# Side-chain chemistry at a minibinder interface with a DUF2199 protein

The site considered here, on a DUF2199 domain-containing protein from the Telluria group, poses a problem of mixed chemistry. A tyrosine-bearing loop lies beside helices that carry both nonpolar and charged groups, so a binder must cover hydrophobic surface while compensating the polar atoms it shields from water. All structures and outcomes below are computed by a model, not measured.

Target sequence: MKLVLFEYTCKCCGNFYKAPQINPYAYGEFLLRKRNSPTLRYLDALNTPAYAEVADELRVNEYTRALDDITRADVLQIIFGSAACDPDVDGEPFELGLLPCCTDCGETVSISWQITDPIEFVEKDLIPATFSGWLNLTGRDRKKKVLAVLTRLSRFAPTRGRREEI

Starting binder, 74 residues: MKEFLKKLSEKLFEAGASEELHSPESLREIKKALGNDEDEKFLMKKILIQNARQHFPDPEKAEKLIDKVFDEED

Here is the predicted structure of the unmutated complex.
């Protein structure tokens, strides 16, 4: 698969580094990334039922149904990999929206990034993300899975003795 | 819907409008192609926000424009 290179500026150490990204013209195509690893998975969100299914769960979930669309999209970006994507062989999740690791310090936080000028390309054999765990869940168990992943986020953690209402 | 997005992408590329990929005109063409299907509009809105966040370190302008265009009454 032909990817474009973006230039990133590491927030932690100031290093400039290049990393592959989906072509900007490929609407609904994304890379899923692992922390502390260059390993990639390919996501075609328009042709992946799991993406729409997790998004639909966030529309009705008591913690997220009242959020505005931009905030709910941010939650979807944060949780999609943990909720629906099969993890790597080492058990580590693939994450949507995770930035590439800095080549000097390994951190995934960047001040800025932009497509290379002139545009540089790299050829990579991408493994498609798989959703076997999610596909094998019942609708009730999908709701439980999404709720469990949401409650790991500090803003949705249960209050003592009562669930927080959203 | 994938075929429409592919054709729109190619059209913008041929016109040399790469920096306008998330322009008001492009967003309105996408919205128009979805018609009155609210579930598809909702999903496409999320996908466009995700695309903007992937390509722009400061995506707030693009996110607000996507939100505005998709919430407009035509």
């Amino acid at each position: 698969m032909k990817l474009v290179l973006f230039e990133y500026t590491c927030k932690c150490c100031g290093n400039f580094y290049k990393a592959p990204q989906i072509n900007p013209y490929a609407y609904g195509e994304f890379l899923l990334r692992k922390r502390n690893s260059p390993t990639l998975r390919y996501l075609d969100a328009l042709n992946t039922p799991a993406y729409a299914e997790v998004a639909d769960e966030l529309r009705v979930n008591e913690y997220t149904r009242a959020l505005d669309d931009i905030t709910r999209a941010d939650v979807l970006q944060i949780i999609f990999g943990s909720a629906a994507c099969d993890p790597d062989v080492d058990g580590e999740p693939f994450e949507l929206g995770l930035l590439p690791c800095c080549t000097d310090c390994g951190e995934t936080v960047s001040i800025s990034w932009q497509i290379t000028d002139p545009i540089e390309f790299v050829e990579k054999d991408l493994i498609p993300a798989t959703f076997s765990g999610w596909l094998n869940l019942t609708g009730r168990d999908r709701k439980k899975k999404v709720l469990a992943v949401l409650t790991r986020l500090s803003r949705f953690a249960p209050t003592r003795g009562r669930r927080e209402e959203i | 819907m994938k075929e429409f997005l592919k054709k729109l992408s190619e059209k913008l590329f041929e016109a040399g409008a790469s920096e306008e990929l998330h322009s008001p005109e492009s967003l309105r063409e996408i919205k128009k192609a979805l018609g009155n299907d609210e579930d598809e509009k909702f999903l496409m809105k999320k996908i466009l926000i995700q695309n903007a966040r992937q390509h722009f370190p400061d995506p707030e302008k693009a996110e607000k424009l996507i939100d505005k265009v998709f919430d407009e009454e035509d």

Each variant is built on, and compared with, the incumbent, the best design up to that point. Substitutions always refer to the binder.

## The rim of the interface

Phe13→Lys/Ala17→Glu places charges beside the target's Tyr25, which Phe13 rests against and Ala17 only grazes. The variant is predicted to bind worse, and the model cannot place it reliably. Lost aromatic contact may contribute, but the substitutions cannot be separated.

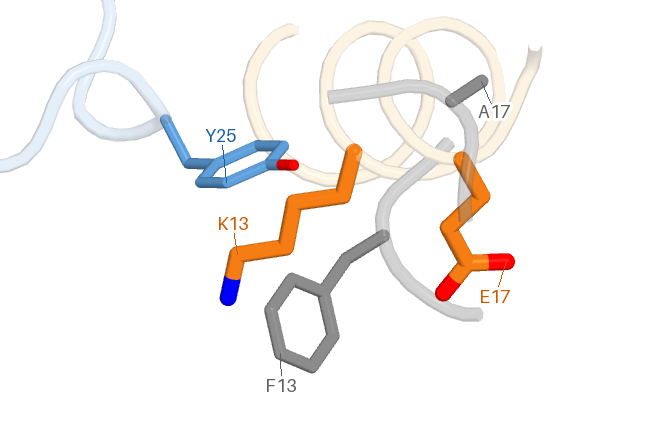
Phe13→Lys/Ala17→Glu near target Tyr25, overlaid on the incumbent's pose, with old side chains gray, new ones orange and target residues blue. Dashes in these pictures mark polar contacts in a single prediction; the text goes by what most predictions agree on, which may be fewer bonds.

Leu43→Tyr/His55→Arg replaces a leucine lying against target Tyr51 and Ala52 and a histidine touching target Phe6 and Pro24. Predicted affinity falls, and the binding geometry becomes uncertain. Either longer side chain might crowd its neighbours.

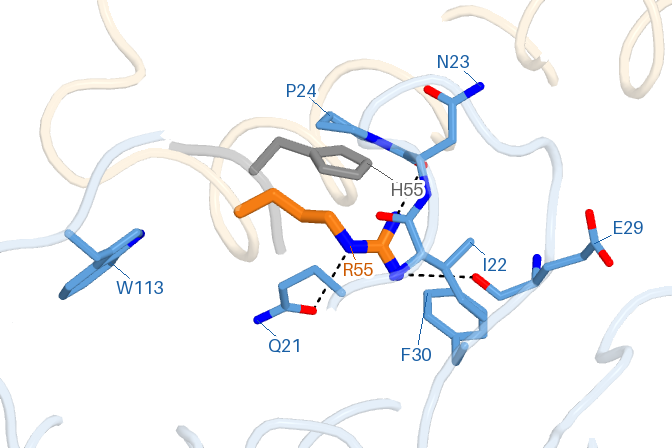
His55→Arg with target Gln21, Pro24 and Trp113.

In Lys2→Asn/Glu63→Gly, the outgoing lysine forms a salt bridge with target Asp44 and the glutamate leans on target Ile70. The model finds this variant less likely to bind and gives it no dependable orientation. Asparagine cannot supply the charge, and glycine may loosen helix 5.

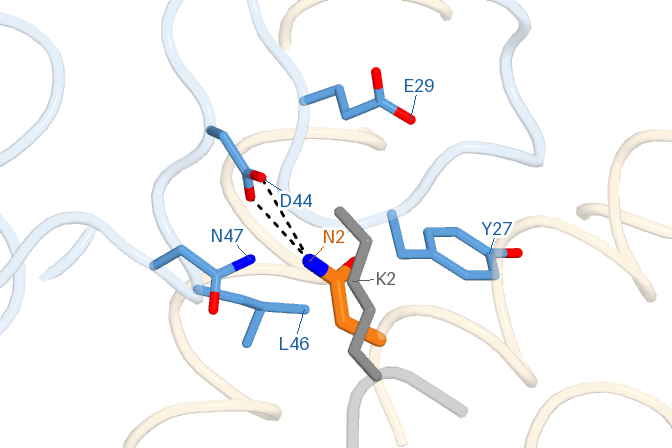
Lys2→Asn with target Glu29, Asp44 and Leu46.

## Helix 4 and the target's aromatic residues

Gln50→Asn shortens a side chain that touches target Phe30 and Gln77 and hydrogen-bonds to the backbone of target Ala73. This alone is predicted to diminish binding, leaving the arrangement unresolved. Since the amide is retained, reach is probably what matters.

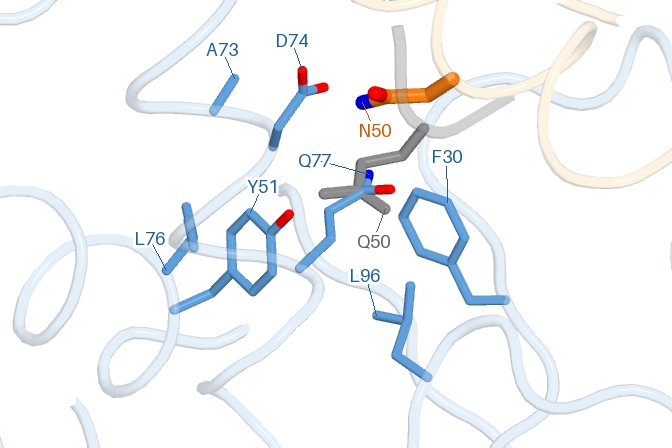
Gln50→Asn with target Phe30, Ala73 and Gln77.

Leu48→Gln/Gln54→Tyr alters a leucine set against target Tyr27 and a glutamine that touches target Gln21 and bonds through its backbone to target Trp113. Predicted binding is weaker, with no trustworthy complex. A polar group against the target's ring, or bulk at position 54, could be responsible.

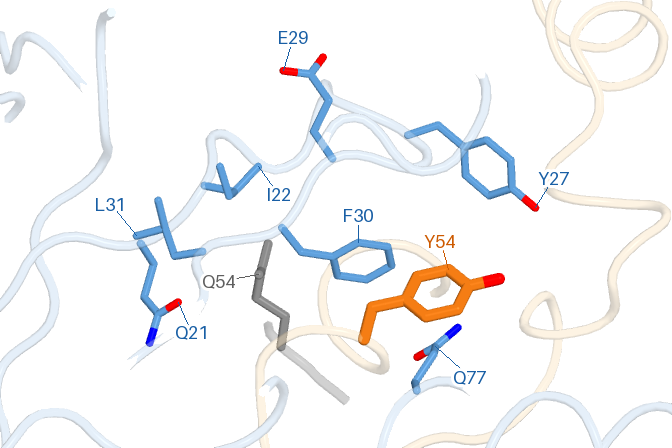
Gln54→Tyr with target Gln21, Glu29 and Phe30.

The next variant is Asn51→Trp/Pro57→Ile. Asn51 contacts target Tyr27 and Phe30 and hydrogen-bonds to the backbone of target Gly28, while Pro57 lies against target Ser112 and Trp113. Predicted affinity drops, and the binder's position is ill defined. An indole may be unable to reproduce the amide's bond, though losing the rigid proline could also matter.

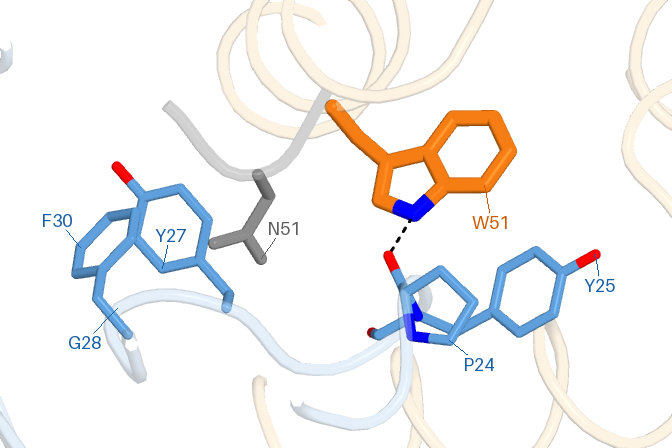
Asn51→Trp with target Tyr27, Gly28 and Phe30.

Leu48→Trp enlarges the leucine beside target Tyr27. The variant is less likely to bind, by the model, which settles on no clear placement. Tryptophan is also hydrophobic, so the difficulty is presumably size or shape.

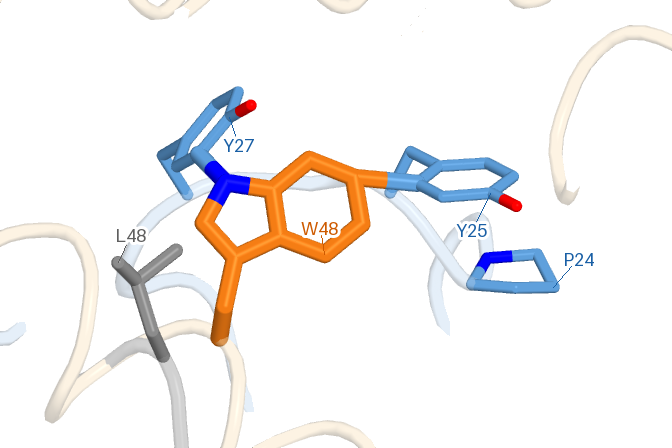
Leu48→Trp with target Pro24, Tyr25 and Tyr27.

Gln50→Ser puts a small hydroxyl group in place of the amide that reaches target Phe30, Gln77 and the Ala73 backbone. It is predicted to bind worse, without a credible bound structure. Together with the asparagine result, this suggests that polarity cannot make up for length here.

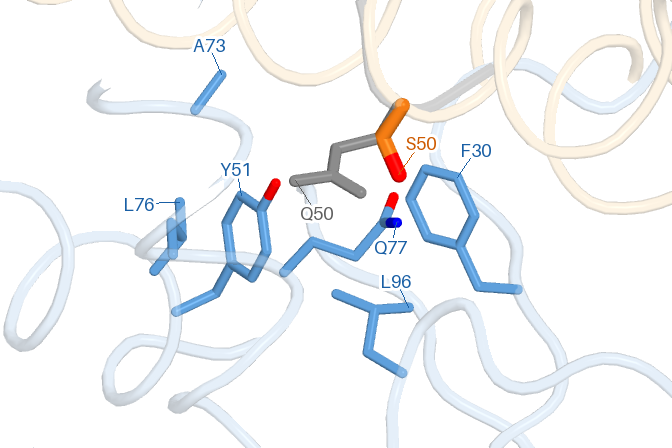
Gln50→Ser overlaid on the incumbent's pose, with target Phe30, Ala73 and Gln77.

Ala17→Met/Pro57→Thr changes loop residues, the alanine brushing target Tyr25 and the proline meeting target Ser112 and Trp113. The pair is predicted to diminish binding, and the docking is uncertain. Both variants lacking Pro57 thus lose ground, possibly through loop flexibility, but neither isolates that position.

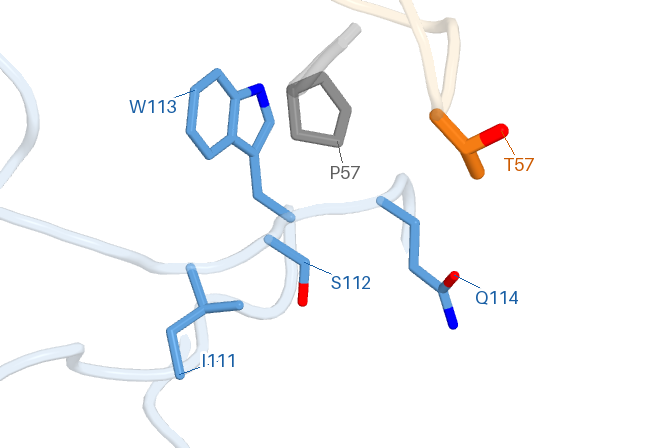
Pro57→Thr overlaid on the incumbent's pose, with target Ser112 and Trp113.

## Helix 4 and the target's helical face

Phe42→His/Leu48→Glu exchanges the residues resting on target Arg59 and Tyr27, respectively. Predicted affinity falls, and no reliable complex emerges. Partly burying a carboxylate would be costly, consistent with a preference for leucine at position 48, although the histidine may share the blame.

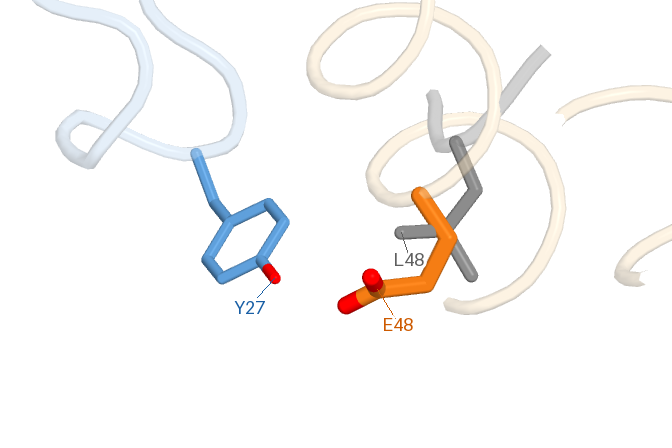
Leu48→Glu overlaid on the incumbent's pose, with target Tyr27.

Phe13→Tyr/Arg53→Tyr adds a hydroxyl to the ring beside target Tyr25 and replaces the arginine paired with target Asp74. This variant is predicted to bind worse and has no well-defined position. Removing the salt bridge is the more drastic change, but its effect is not isolated.

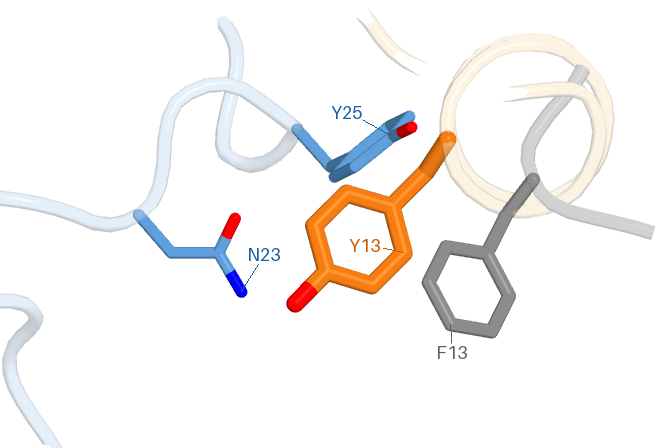
Phe13→Tyr overlaid on the incumbent's pose, with target Asn23 and Tyr25.

Phe42→Tyr adds a hydroxyl to the ring lying along target Arg59. Predicted affinity rises sharply, and the variant becomes the incumbent. Tyr42 keeps that contact, touches target Ala55 and hydrogen-bonds to its backbone, while binder Gln50 shifts its bond from the target's Ala73 backbone to Gln77. The hydroxyl probably anchors this end of helix 4 without sacrificing the ring's packing.

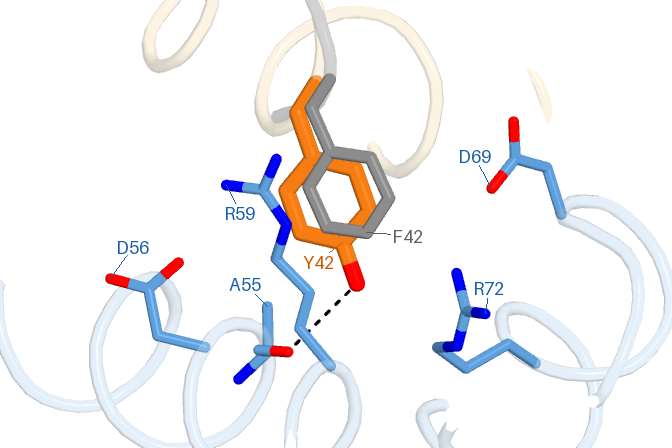
Phe42→Tyr with target Ala55, Arg59 and Arg72.

Leu21→Met/Asn51→Gln follows. Leu21 contacts target Pro24, Tyr25 and Tyr27, bonding to the last through its backbone, and Asn51 sits against target Tyr27 and Phe30, bonded to the Gly28 backbone. The pair is predicted to boost binding and is carried forward. Met21 gives up only Pro24, and Gln51 preserves the asparagine's contacts. Binder Leu8 now reaches target Tyr27, binder Ile47 reaches target Phe30, and the binder's Ala17 backbone bonds to target Tyr25, though binder Gln50 loses its bond to target Gln77. Closer seating around the loop may explain the gain, which cannot be assigned to either substitution.

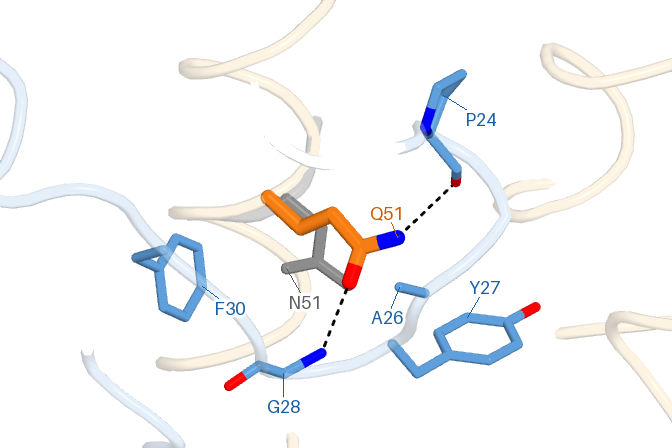
Asn51→Gln with target Tyr27, Gly28 and Phe30.

Lys46→Leu/Gln51→Phe makes both positions nonpolar. Lys46 forms a salt bridge and a backbone-directed hydrogen bond with target Asp69, touches target Ala73 and Leu76, and lies near the like charge of target Arg72; Gln51 bonds to the target's Gly28 backbone. The variant is less likely to bind, by the model, and is set aside. Leu46 still touches target Asp69, Ala73 and Leu76, and Phe51 spreads onto target Ile22, Pro24 and Ala26, but the polar bonds at both positions disappear. So does the bond from binder Arg53 to the target's Ile70 backbone. Wider nonpolar contact apparently fails to compensate.

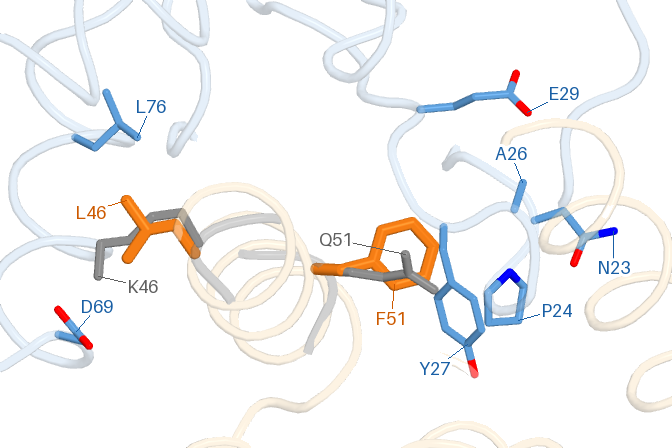
Lys46→Leu/Gln51→Phe with target Pro24, Tyr27, Asp69 and Leu76.

Ala17→Asp/Ser18→Ile/Leu43→His/Phe56→Leu spans much of the interface. Ala17 and Ser18 bond through their backbones to target Tyr25, which Ser18 also lies against; Leu43 touches target Tyr51 and Ala52, and Phe56 skims target Trp113. The combination is predicted to bind better and becomes the incumbent. Asp17 and Ile18 keep the backbone bonds, Ile18 adds target Pro24, and Leu56 remains marginal. His43 leaves target Tyr51, which binder Lys46 now contacts, and hydrogen-bonds to target Asp56. That bond and the added packing at position 18 are plausible contributors, but neither is tested alone.

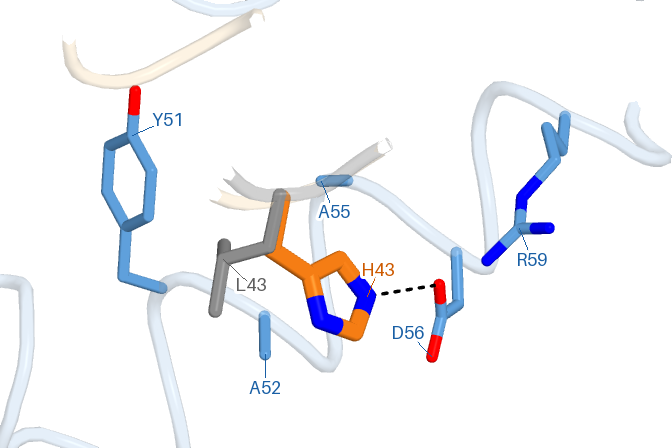
Leu43→His with target Tyr51, Ala52 and Asp56.

Lys46→Met removes the charge that pairs with target Asp69 and lies close to target Arg72. Predicted affinity is essentially unchanged, so the incumbent stays. Met46 loses the polar bonds but lies against target Tyr51, Asp69, Ala73 and Leu76. Relief of repulsion may offset the lost attraction. This tolerance points tentatively to Phe51 as the liability in Lys46→Leu/Gln51→Phe, although leucine is not methionine and the background differs.

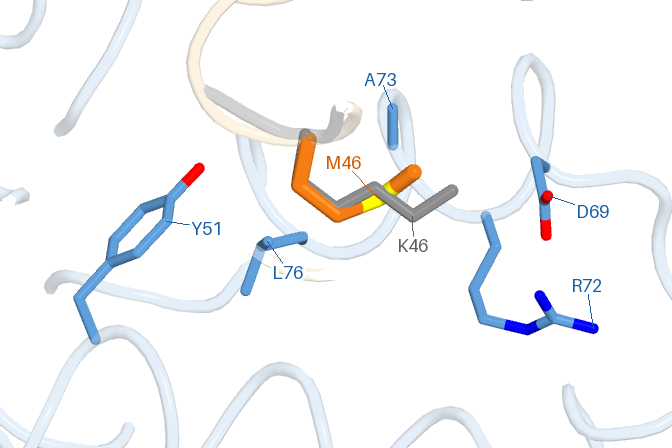
Lys46→Met with target Asp69, Arg72 and Leu76.

## Helices 5 and 1

Lys64→Phe replaces a residue at the fringe of target Ile70. The variant is predicted to bind about as well as the incumbent and is not adopted. Phe64 finds no lasting partner on the target, so the ring probably has little to contribute.

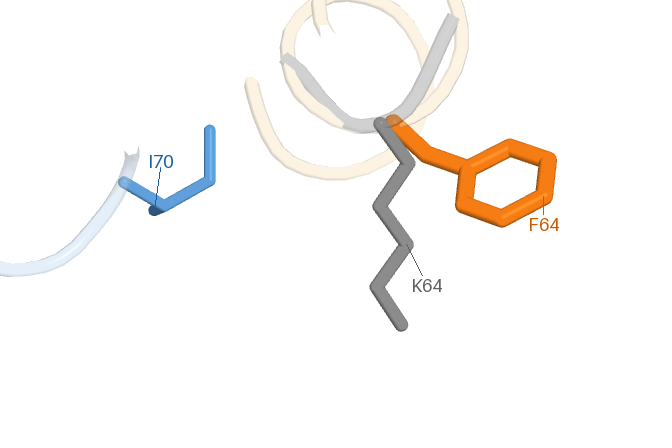
Lys64→Phe with target Ile70.

Leu5→Lys puts a charge where leucine covers target Tyr27 and Leu46. Predicted affinity falls, and the incumbent is retained. Lys5 forms salt bridges with target Glu29 and Asp44 and still touches target Leu46, but it leaves the tyrosine, and binder Lys2 loses its own bridge to Asp44. The new ion pairs seem partly to displace an existing one while costing hydrophobic contact.

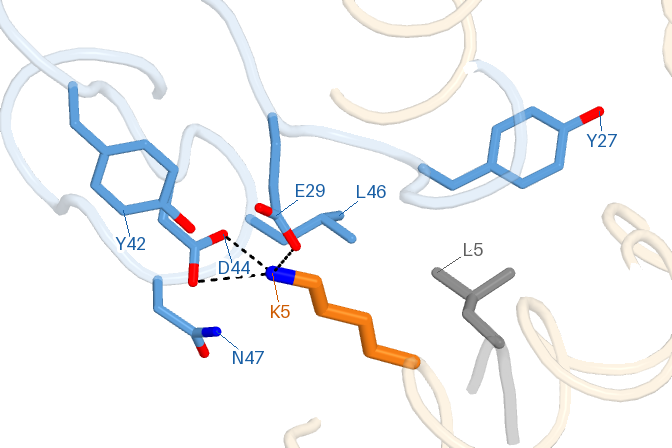
Leu5→Lys with target Tyr27, Glu29, Asp44 and Leu46.

## What the target asks of a binder

The best design overall carries Ala17→Asp/Ser18→Ile/Leu21→Met/Phe42→Tyr/Leu43→His/Asn51→Gln/Phe56→Leu. It is predicted to bind far better than the starting design, and its interface is modelled with confidence.

Final sequence: MKEFLKKLSEKLFEAGDIEEMHSPESLREIKKALGNDEDEKYHMKKILIQQARQHLPDPEKAEKLIDKVFDEED

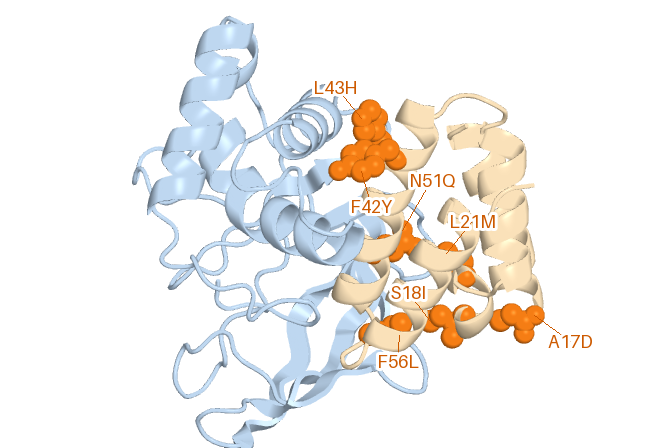
The final complex, with the target pale blue, the binder pale orange and side chains that differ from the start as orange spheres.

The predictions favor nonpolar cover for the target's Tyr25 and Tyr27, supplied by binder Leu5, Phe13, Ile18, Met21 and Leu48. Positions 5 and 48 have the most direct support, with leucine preferred to lysine at the former and to tryptophan at the latter.

Along helix 4, they favor side chains that both pack and hydrogen-bond. Binder Tyr42 gives the clearest single gain; it lies against target Ala55 and Arg59, and in the final complex it bonds to target Arg72 instead of the Ala55 backbone. Position 50 needs the reach of glutamine toward target Phe30 and Gln77. An amide at position 51 facing target Gly28, His43 facing target Asp56, Arg53 facing target Asp74 and Pro57 against target Trp113 are also favored, though the evidence comes from combined substitutions. Position 46 accepts lysine or methionine, and a ring at position 64 adds nothing evident.

The predictions argue against shortening binder Gln50, placing large rings at positions 48 or 51, and trading nonpolar cover of target Tyr27 for additional charge.